# A nanobody against a RelE/StbE family toxin

## The covered surface

The surface covered by the nanobody (VHH) comprised an N-terminal strand and an adjoining helix, which carried both polar and hydrophobic side chains. It belonged to a RelE/StbE family mRNA interferase toxin from a type II toxin-antitoxin system of Candidatus Nomurabacteria, possibly a single domain of that protein. All structures and binding outcomes described here were predicted computationally, and none was measured.

Target sequence: MKIIPGKKFEKKVAKLPLVVQKALSSKLIIFVSNPFAVVLNNHQLHREKKQYRSINITADYRILYEQYDEDTVRLIDIDTHSNLY

Starting nanobody: QVQLQESGGGLVQAGGSLRLSCAASEHIDNLLALGWFRQAPGKEREFVAAILKIDDDTYYADSVKGRFTISRDNAKRTQYLQMSSLKPEDTAVYYCAALLRDEDDPLGSLNLYWGQGTQVTVSS

Predicted structure:
Amino acid sequence: MKIIPGKKFEKKVAKLPLVVQKALSSKLIIFVSNPFAVVLNNHQLHREKKQYRSINITADYRILYEQYDEDTVRLIDIDTHSNLY
Amino acid sequence: QVQLQESGGGLVQAGGSLRLSCAASEHIDNLLALGWFRQAPGKEREFVAAILKIDDDTYYADSVKGRFTISRDNAKRTQYLQMSSLKPEDTAVYYCAALLRDEDDPLGSLNLYWGQGTQVTVSS
């Protein structure tokens, strides 16, 4: 699996607290190996955001991503659950 | 291209200990994290442990917390998995892994590189 971090995603990561950035790195190594690992709570979003999937980074922070092709995902956004929807 | 080589697998009795090593073929400038995964027969590969490049902070699967310790030695380009209080359920092929940013990809993609795997068998 190939992960392409989007520019919006990278800019937001740079501004996050260090503890969240570290949690991101730990979850990304899991995600690349098994995107549907239970700890990630990977699920499709609803309605107008059906193209995106969400994974958990911390109790509050989520990543939105899209499946670009069978082997490639794009990281779209990172924020708290309440801010993403 | 970086290559990872595991060593230290083998047969051990329940309650025993084993230390796995994973050496990188070259220094990795764009390393984000190192990790260990395992795969038992008929099961999906599962996360075991990770260590972050930035500060060596560590993360563990719940099933191994308190029993396994991941570490690394930058000078030797080697990561380690110290396994203690081993159980038959820990029997698996263990893989080391490295998460890198691909500097040759203009999109800045992230890739996971794998070792060949080493068998750990825990007898009851």
């Amino acid at each position: 699996m190939k992960i392409i971090p989007g520019k919006k995603f990278e800019k937001k990561v740079a501004k996050l607290p260090l503890v969240v950035q570290k949690a991101l790195s730990s979850k990304l190594i899991i995600f690349v190996s098994n995107p549907f690992a239970v700890v990630l709570n990977n699920h499709q979003l609803h309605r107008e955001k059906k193209q995106y999937r969400s994974i958990n980074i911390t109790a509050d922070y989520r990543i939105l991503y899209e499946q670009y092709d069978e082997d490639t995902v794009r990281l779209i956004d990172i924020d708290t659950h309440s801010n993403l929807y | 291209q970086v290559q990872l080589q595991e060593s230290g697998g083998g047969l051990v009795q329940a309650g025993g200990s084993l230390r796995l090593s994973c050496a990188a073929s070259e220094h990795i400038d764009n390393l984000l994290a190192l990790g260990w995964f395992r795969q038992a027969p008929g099961k999906e590969r599962e996360f075991v442990a990770a260590i972050l490049k930035i500060d060596d902070d560590t993360y563990y699967a719940d099933s191994v917390k308190g029993r396994f310790t991941i570490s690394r030695d930058n000078a030797k380009r080697t990561q380690y998995l110290q396994m203690s209080s081993l159980k038959p359920e820990d029997t698996a092929v263990y893989y080391c892994a490295a998460l890198l940013r691909d500097e040759d990809d203009p999109l800045g993609s992230l890739n996971l590189y794998w070792g060949q795997g080493t068998q750990v068998t825990v007898s009851s």

Residues were numbered sequentially along each chain, without an antibody numbering scheme. Each variant was made from, and compared with, the leading design at that point, called the template.

## The strand pairing and the helix rim

Variant Leu110Met had a predicted affinity similar to that of the template and was not retained. This CDR3 residue kept its backbone hydrogen bond with target Ile3 and its contacts with Ile3 and Pro5. The longer methionine also reached target Leu28, to no evident benefit.

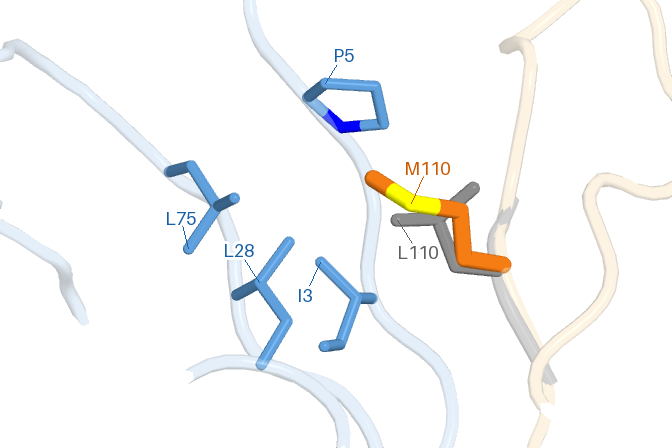
Leu110Met beside target Ile3, Pro5, Leu28 and Leu75, with the old side chain in gray, the new one in orange and target residues in blue. Here and below, any dashes link polar atoms that lie close in one sampled model; the description keeps to bonds found in a majority of the models.

Relative to the template, Asp55Gly was predicted to bind better, and it was adopted. The CDR2 aspartate had formed a salt bridge with target Lys22, which glycine only grazed. The contacts did not explain the gain, although exposed salt bridges often contribute little and glycine may have eased the loop.

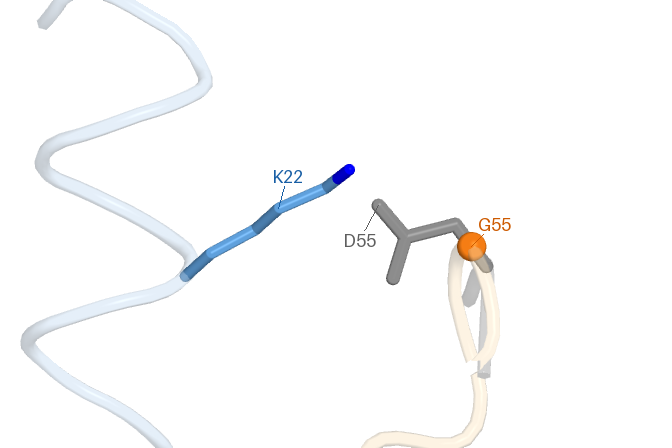
Asp55Gly beside target Lys22.

Ser109Thr/Leu110Met was expected to raise affinity and became the template. Threonine lay against target Lys2, as serine had, and methionine again reached target Leu28. Binder Asn111 gained contact with Lys2, while binder Asp105 lost its salt bridge to it. Since methionine alone had been neutral, the strand-favoring threonine plausibly helped, though it was not tested separately.

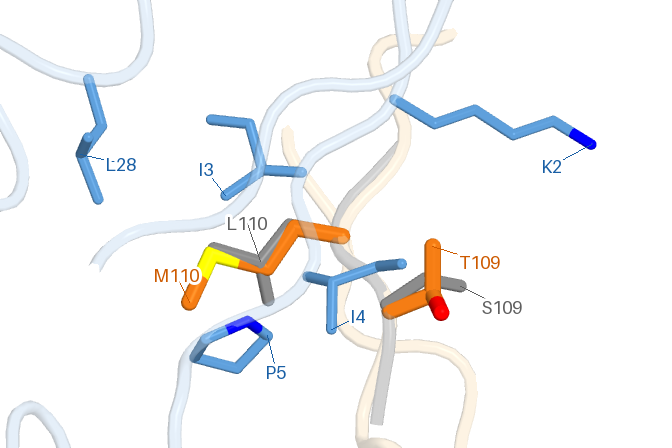
Ser109Thr/Leu110Met with target Lys2, Ile3, Ile4, Pro5 and Leu28.

## CDR3 between strand and helix

In the model, Gly35Thr/Leu107Phe left the binder far worse at binding, and it was discarded. Threonine in CDR1 pressed on target Ile29, which glycine had only brushed, and phenylalanine stayed on target Ile4. Binder Phe37, Leu99 and Leu112 lost contact with target Ile30, Leu28 and Ile29, respectively. Added bulk at either site may have displaced the helix.

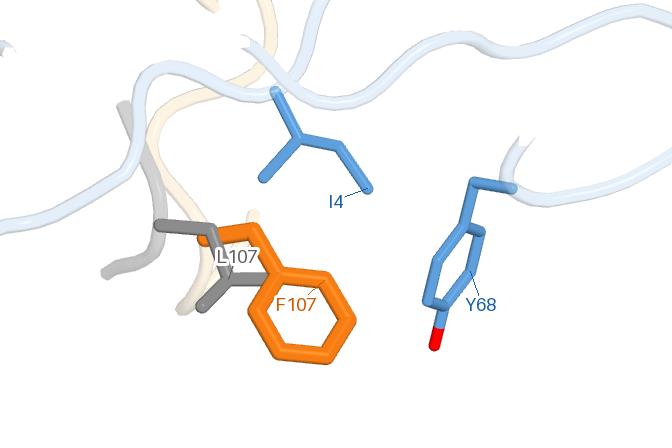
Leu107Phe with target Ile4 and Tyr68.

Following Met110Tyr/Asn111Arg, predicted binding was about as strong as before, and the template stood. Tyrosine kept the methionine's contacts and extended to target Leu75. Arginine, however, put a positive charge near target Lys2, and binder Phe37 left target Ile30. These effects may have cancelled or may each have been small.

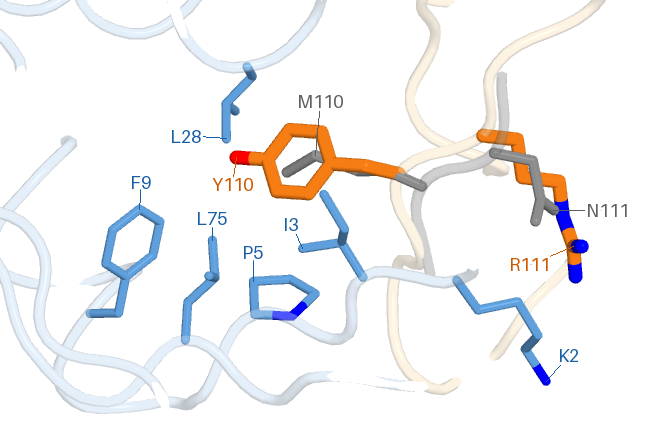
Met110Tyr/Asn111Arg with target Lys2, Ile3, Pro5, Phe9, Leu28 and Leu75.

Variant Gly108Thr/Leu112Tyr had a far lower predicted affinity and was dropped. Leu112 had spanned target Ile29, Val32 and Ser33, whereas tyrosine met only Val32. Position 108 remained marginal to the interface, but binder Leu107 and Asn111 lost their contacts with the target strand. Either a poorly fitting ring or the loss of glycine's flexibility could have distorted CDR3.

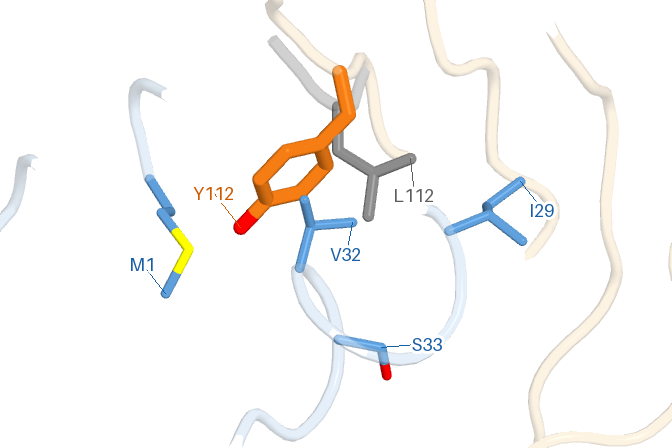
Leu112Tyr with target Met1, Ile29, Val32 and Ser33.

Compared with the template, Asp57Glu/Leu112Val probably bound far worse, and it too was dropped. Glutamate preserved the salt bridge with target Lys22, but the shorter valine retained only target Val32, and binder Asn111 left target Lys2. A larger and a smaller residue had thus lost the same helix contacts, suggesting that leucine suited position 112, although neither change was isolated.

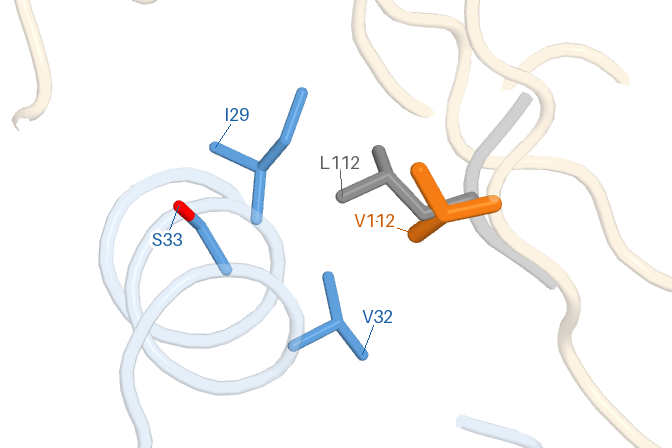
Leu112Val with target Ile29, Val32 and Ser33.

## CDR2 on the helix and CDR3 on the strand

Leu52Ile/Met110Phe was expected to leave affinity essentially intact and was not kept. Isoleucine in CDR2 covered target Lys22, Ser25 and Ser26 as leucine had, and phenylalanine reproduced the methionine's contacts. Binder Ala33 and Ile54 gained target Ile29 and Leu18, respectively, while binder Asn111 lost target Lys2.

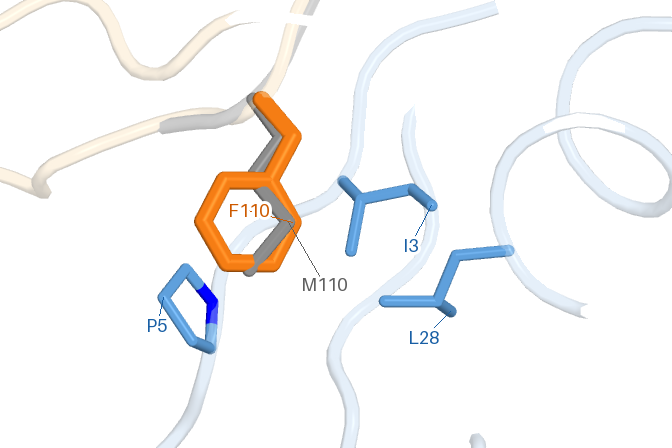
Met110Phe with target Ile3, Pro5 and Leu28.

In the model, Leu52Val improved binding, and it entered the template. Valine touched the same helix residues as leucine. Binder Ala33 now met target Ser25 and Ile29, and binder Ile54 met target Leu18, although a hydrogen bond from binder Glu44 to target Asn34 disappeared. The smaller side chain probably let the helix settle closer to CDR1 and CDR2.

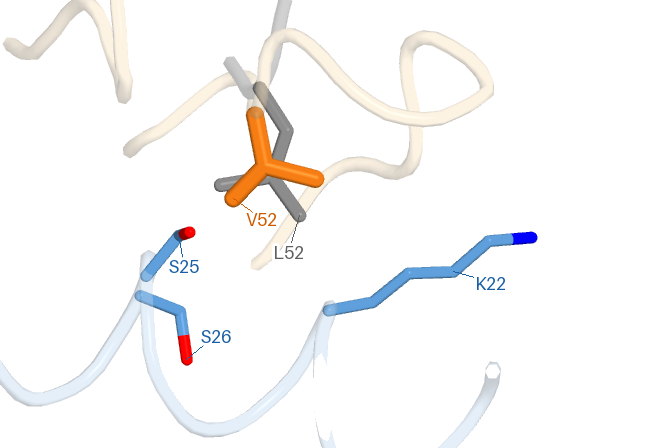
Leu52Val with target Lys22, Ser25 and Ser26.

After Asn111Ser, the binder was predicted to bind about as strongly as before, so asparagine stayed. In this template both side chains merely skirted target Lys2, leaving little to gain or lose.

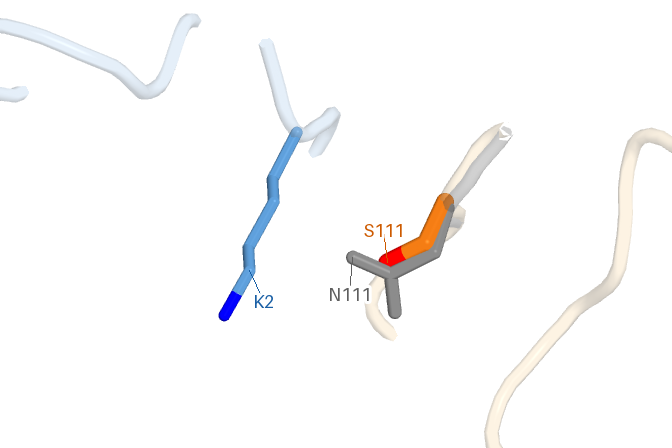
Asn111Ser beside target Lys2.

Variant Met110Leu had a similar computed affinity and was not adopted. Leucine lost target Pro5 but kept the contact and backbone hydrogen bond with target Ile3, which suggested that the backbone pairing mattered more than side-chain reach.

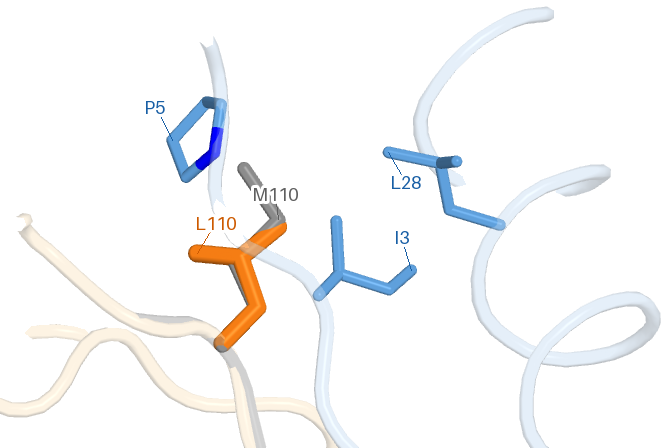
Met110Leu with target Ile3, Pro5 and Leu28.

Relative to the template, Asp57Gly probably bound about the same, and aspartate was retained. Glycine gave up the salt bridge with target Lys22 and made no stable contact. Its neighbors may have compensated: binder Ile54 reached target Gln21, and binder Tyr59 met Lys22 and hydrogen-bonded to the backbone of target Ala23.

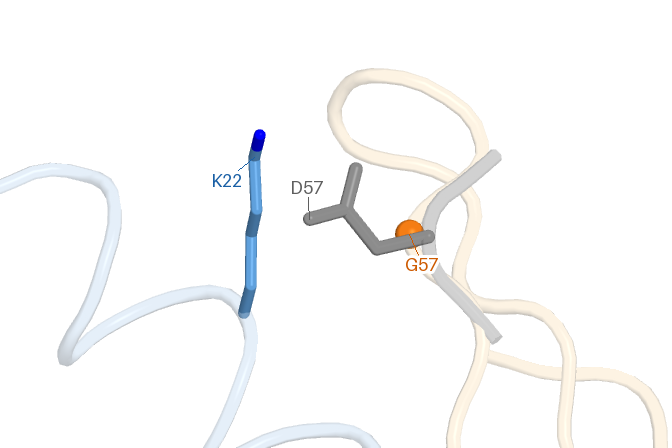
Asp57Gly beside target Lys22.

Val52Leu/Met110Tyr was expected to lower affinity sharply and was rejected. Tyrosine added target Leu28, but the contacts that binder Ala33 and Ile54 had gained with valine vanished, and the Glu44 hydrogen bond to target Asn34 returned. Because tyrosine had been tolerated earlier, the bulkier residue at 52 was the likelier cause, though the combination may have mattered.

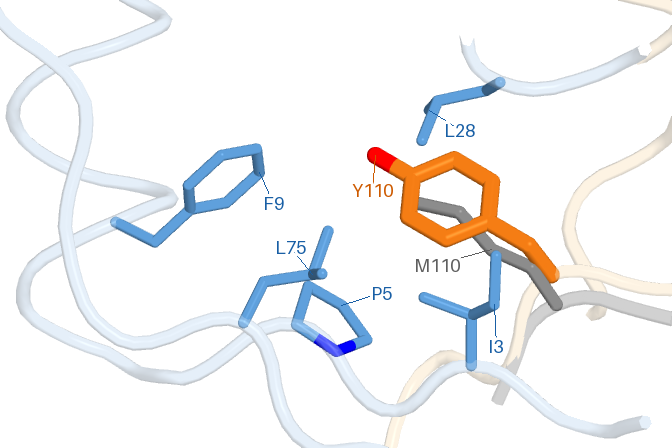
Met110Tyr with target Ile3, Pro5, Phe9, Leu28 and Leu75.

In the model, Leu31Arg/Gly55Asp made the binder better at binding, and both changes were carried forward. Neither residue at CDR1 position 31 made steady contact with the target, while aspartate restored the salt bridge with target Lys22. Binder Ile54 moved from target Leu18 to Gln21, and binder Tyr59 gained Lys22. Removing this aspartate had earlier been favorable, so either its value depended on the intervening changes or the arginine helped indirectly.

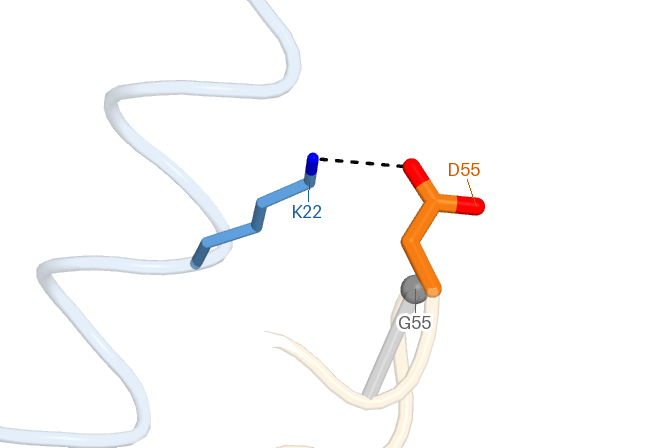
Gly55Asp beside target Lys22.

## The helix face and its margins

Following Ala33Met/Asp55Ser, predicted binding was much weaker, and the template was kept. Methionine added target Leu28 to the alanine's contacts with Ser25 and Ile29, whereas serine lost target Lys22. Binder Phe47, Ala50 and Tyr59 made new contacts, but binder Val52 lost its hold on the helix entirely. The methionine may have wedged the helix away from CDR2, although its effect could not be separated from that of the lost salt bridge.

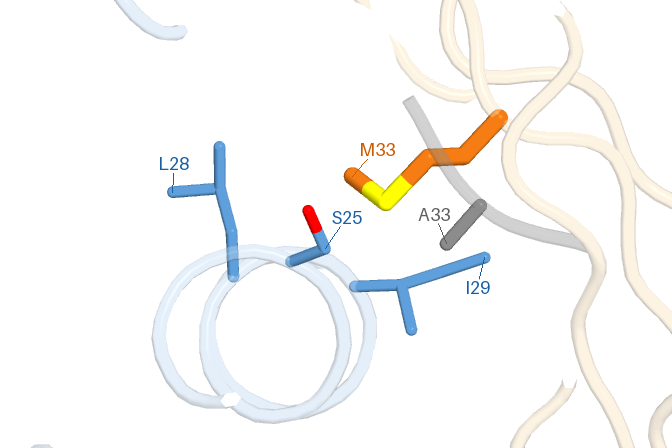
Ala33Met with target Ser25, Leu28 and Ile29.

Variant Leu99Ile had a lower predicted affinity and was set aside. Both CDR3 side chains touched target Leu28 and Ile29, and binder Met110 even gained Leu28. The contacts offered no explanation, though branching nearer the backbone may have fitted less well.

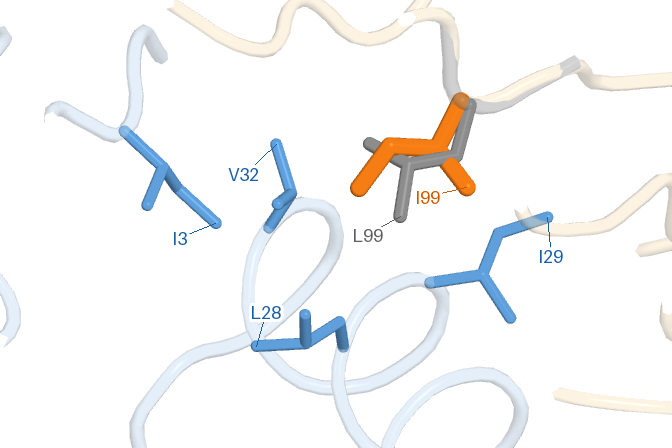
Leu99Ile with target Ile3, Leu28, Ile29 and Val32.

Against the current template, Met110Leu was again predicted to bind about the same, and methionine remained. As before, leucine relinquished target Pro5 while preserving the backbone pairing with target Ile3.

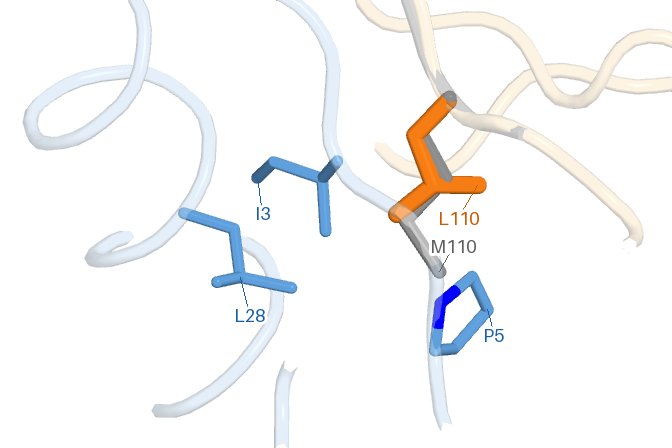
Met110Leu with target Ile3, Pro5 and Leu28.

Tyr59Pro was expected to lower affinity and was not kept. The CDR2 tyrosine had covered target Lys22, Ala23 and Ser26, whereas proline reached only Ser26, and binder Asp57 lost its salt bridge with Lys22. Proline probably both uncovered the helix and disturbed the local backbone.

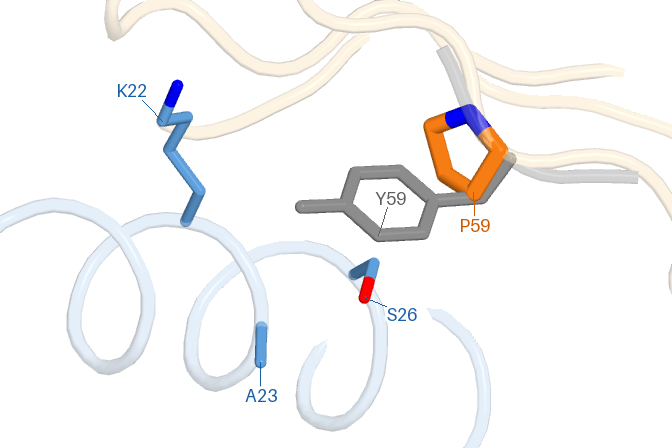
Tyr59Pro with target Lys22, Ala23 and Ser26.

## The interface as a whole

The best design differed from the start by Leu31Arg/Leu52Val/Ser109Thr/Leu110Met, position 55 having returned to aspartate. It was predicted to bind far better than the starting nanobody, with a confidently modelled interface.

Final nanobody: QVQLQESGGGLVQAGGSLRLSCAASEHIDNRLALGWFRQAPGKEREFVAAIVKIDDDTYYADSVKGRFTISRDNAKRTQYLQMSSLKPEDTAVYYCAALLRDEDDPLGTMNLYWGQGTQVTVSS

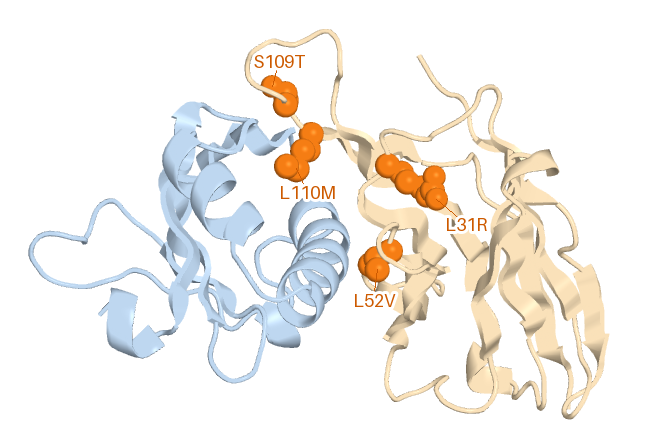
The final complex, with the target in pale blue, the binder in pale orange and side chains differing from the start as orange spheres.

The predictions favored a close hydrophobic fit over target Leu28, Ile29, Ile30 and Val32. On the binder, this meant leucines at 99 and 112, supported by the unaltered framework residues Phe37, Phe47 and Trp114. Near target Lys22 to Ser26, they favored a compact valine at 52 and a broad tyrosine at 59. Aspartates at 55 and 57 complemented Lys22, but neither salt bridge appeared indispensable.

Along the target strand, the preferred arrangement placed binder Leu107 on Ile4, Thr109 on Lys2 and the backbone of residue 110 against Ile3, while binder Arg101 paired with target Glu10 nearby. Position 110 accepted several large hydrophobic side chains. The predictions argued against isoleucine at 99, proline at 59 and leucine at 52. Less certainly, because these changes came in pairs, they also disfavored replacing Leu112 or adding bulk at 33, 35, 107 and 108.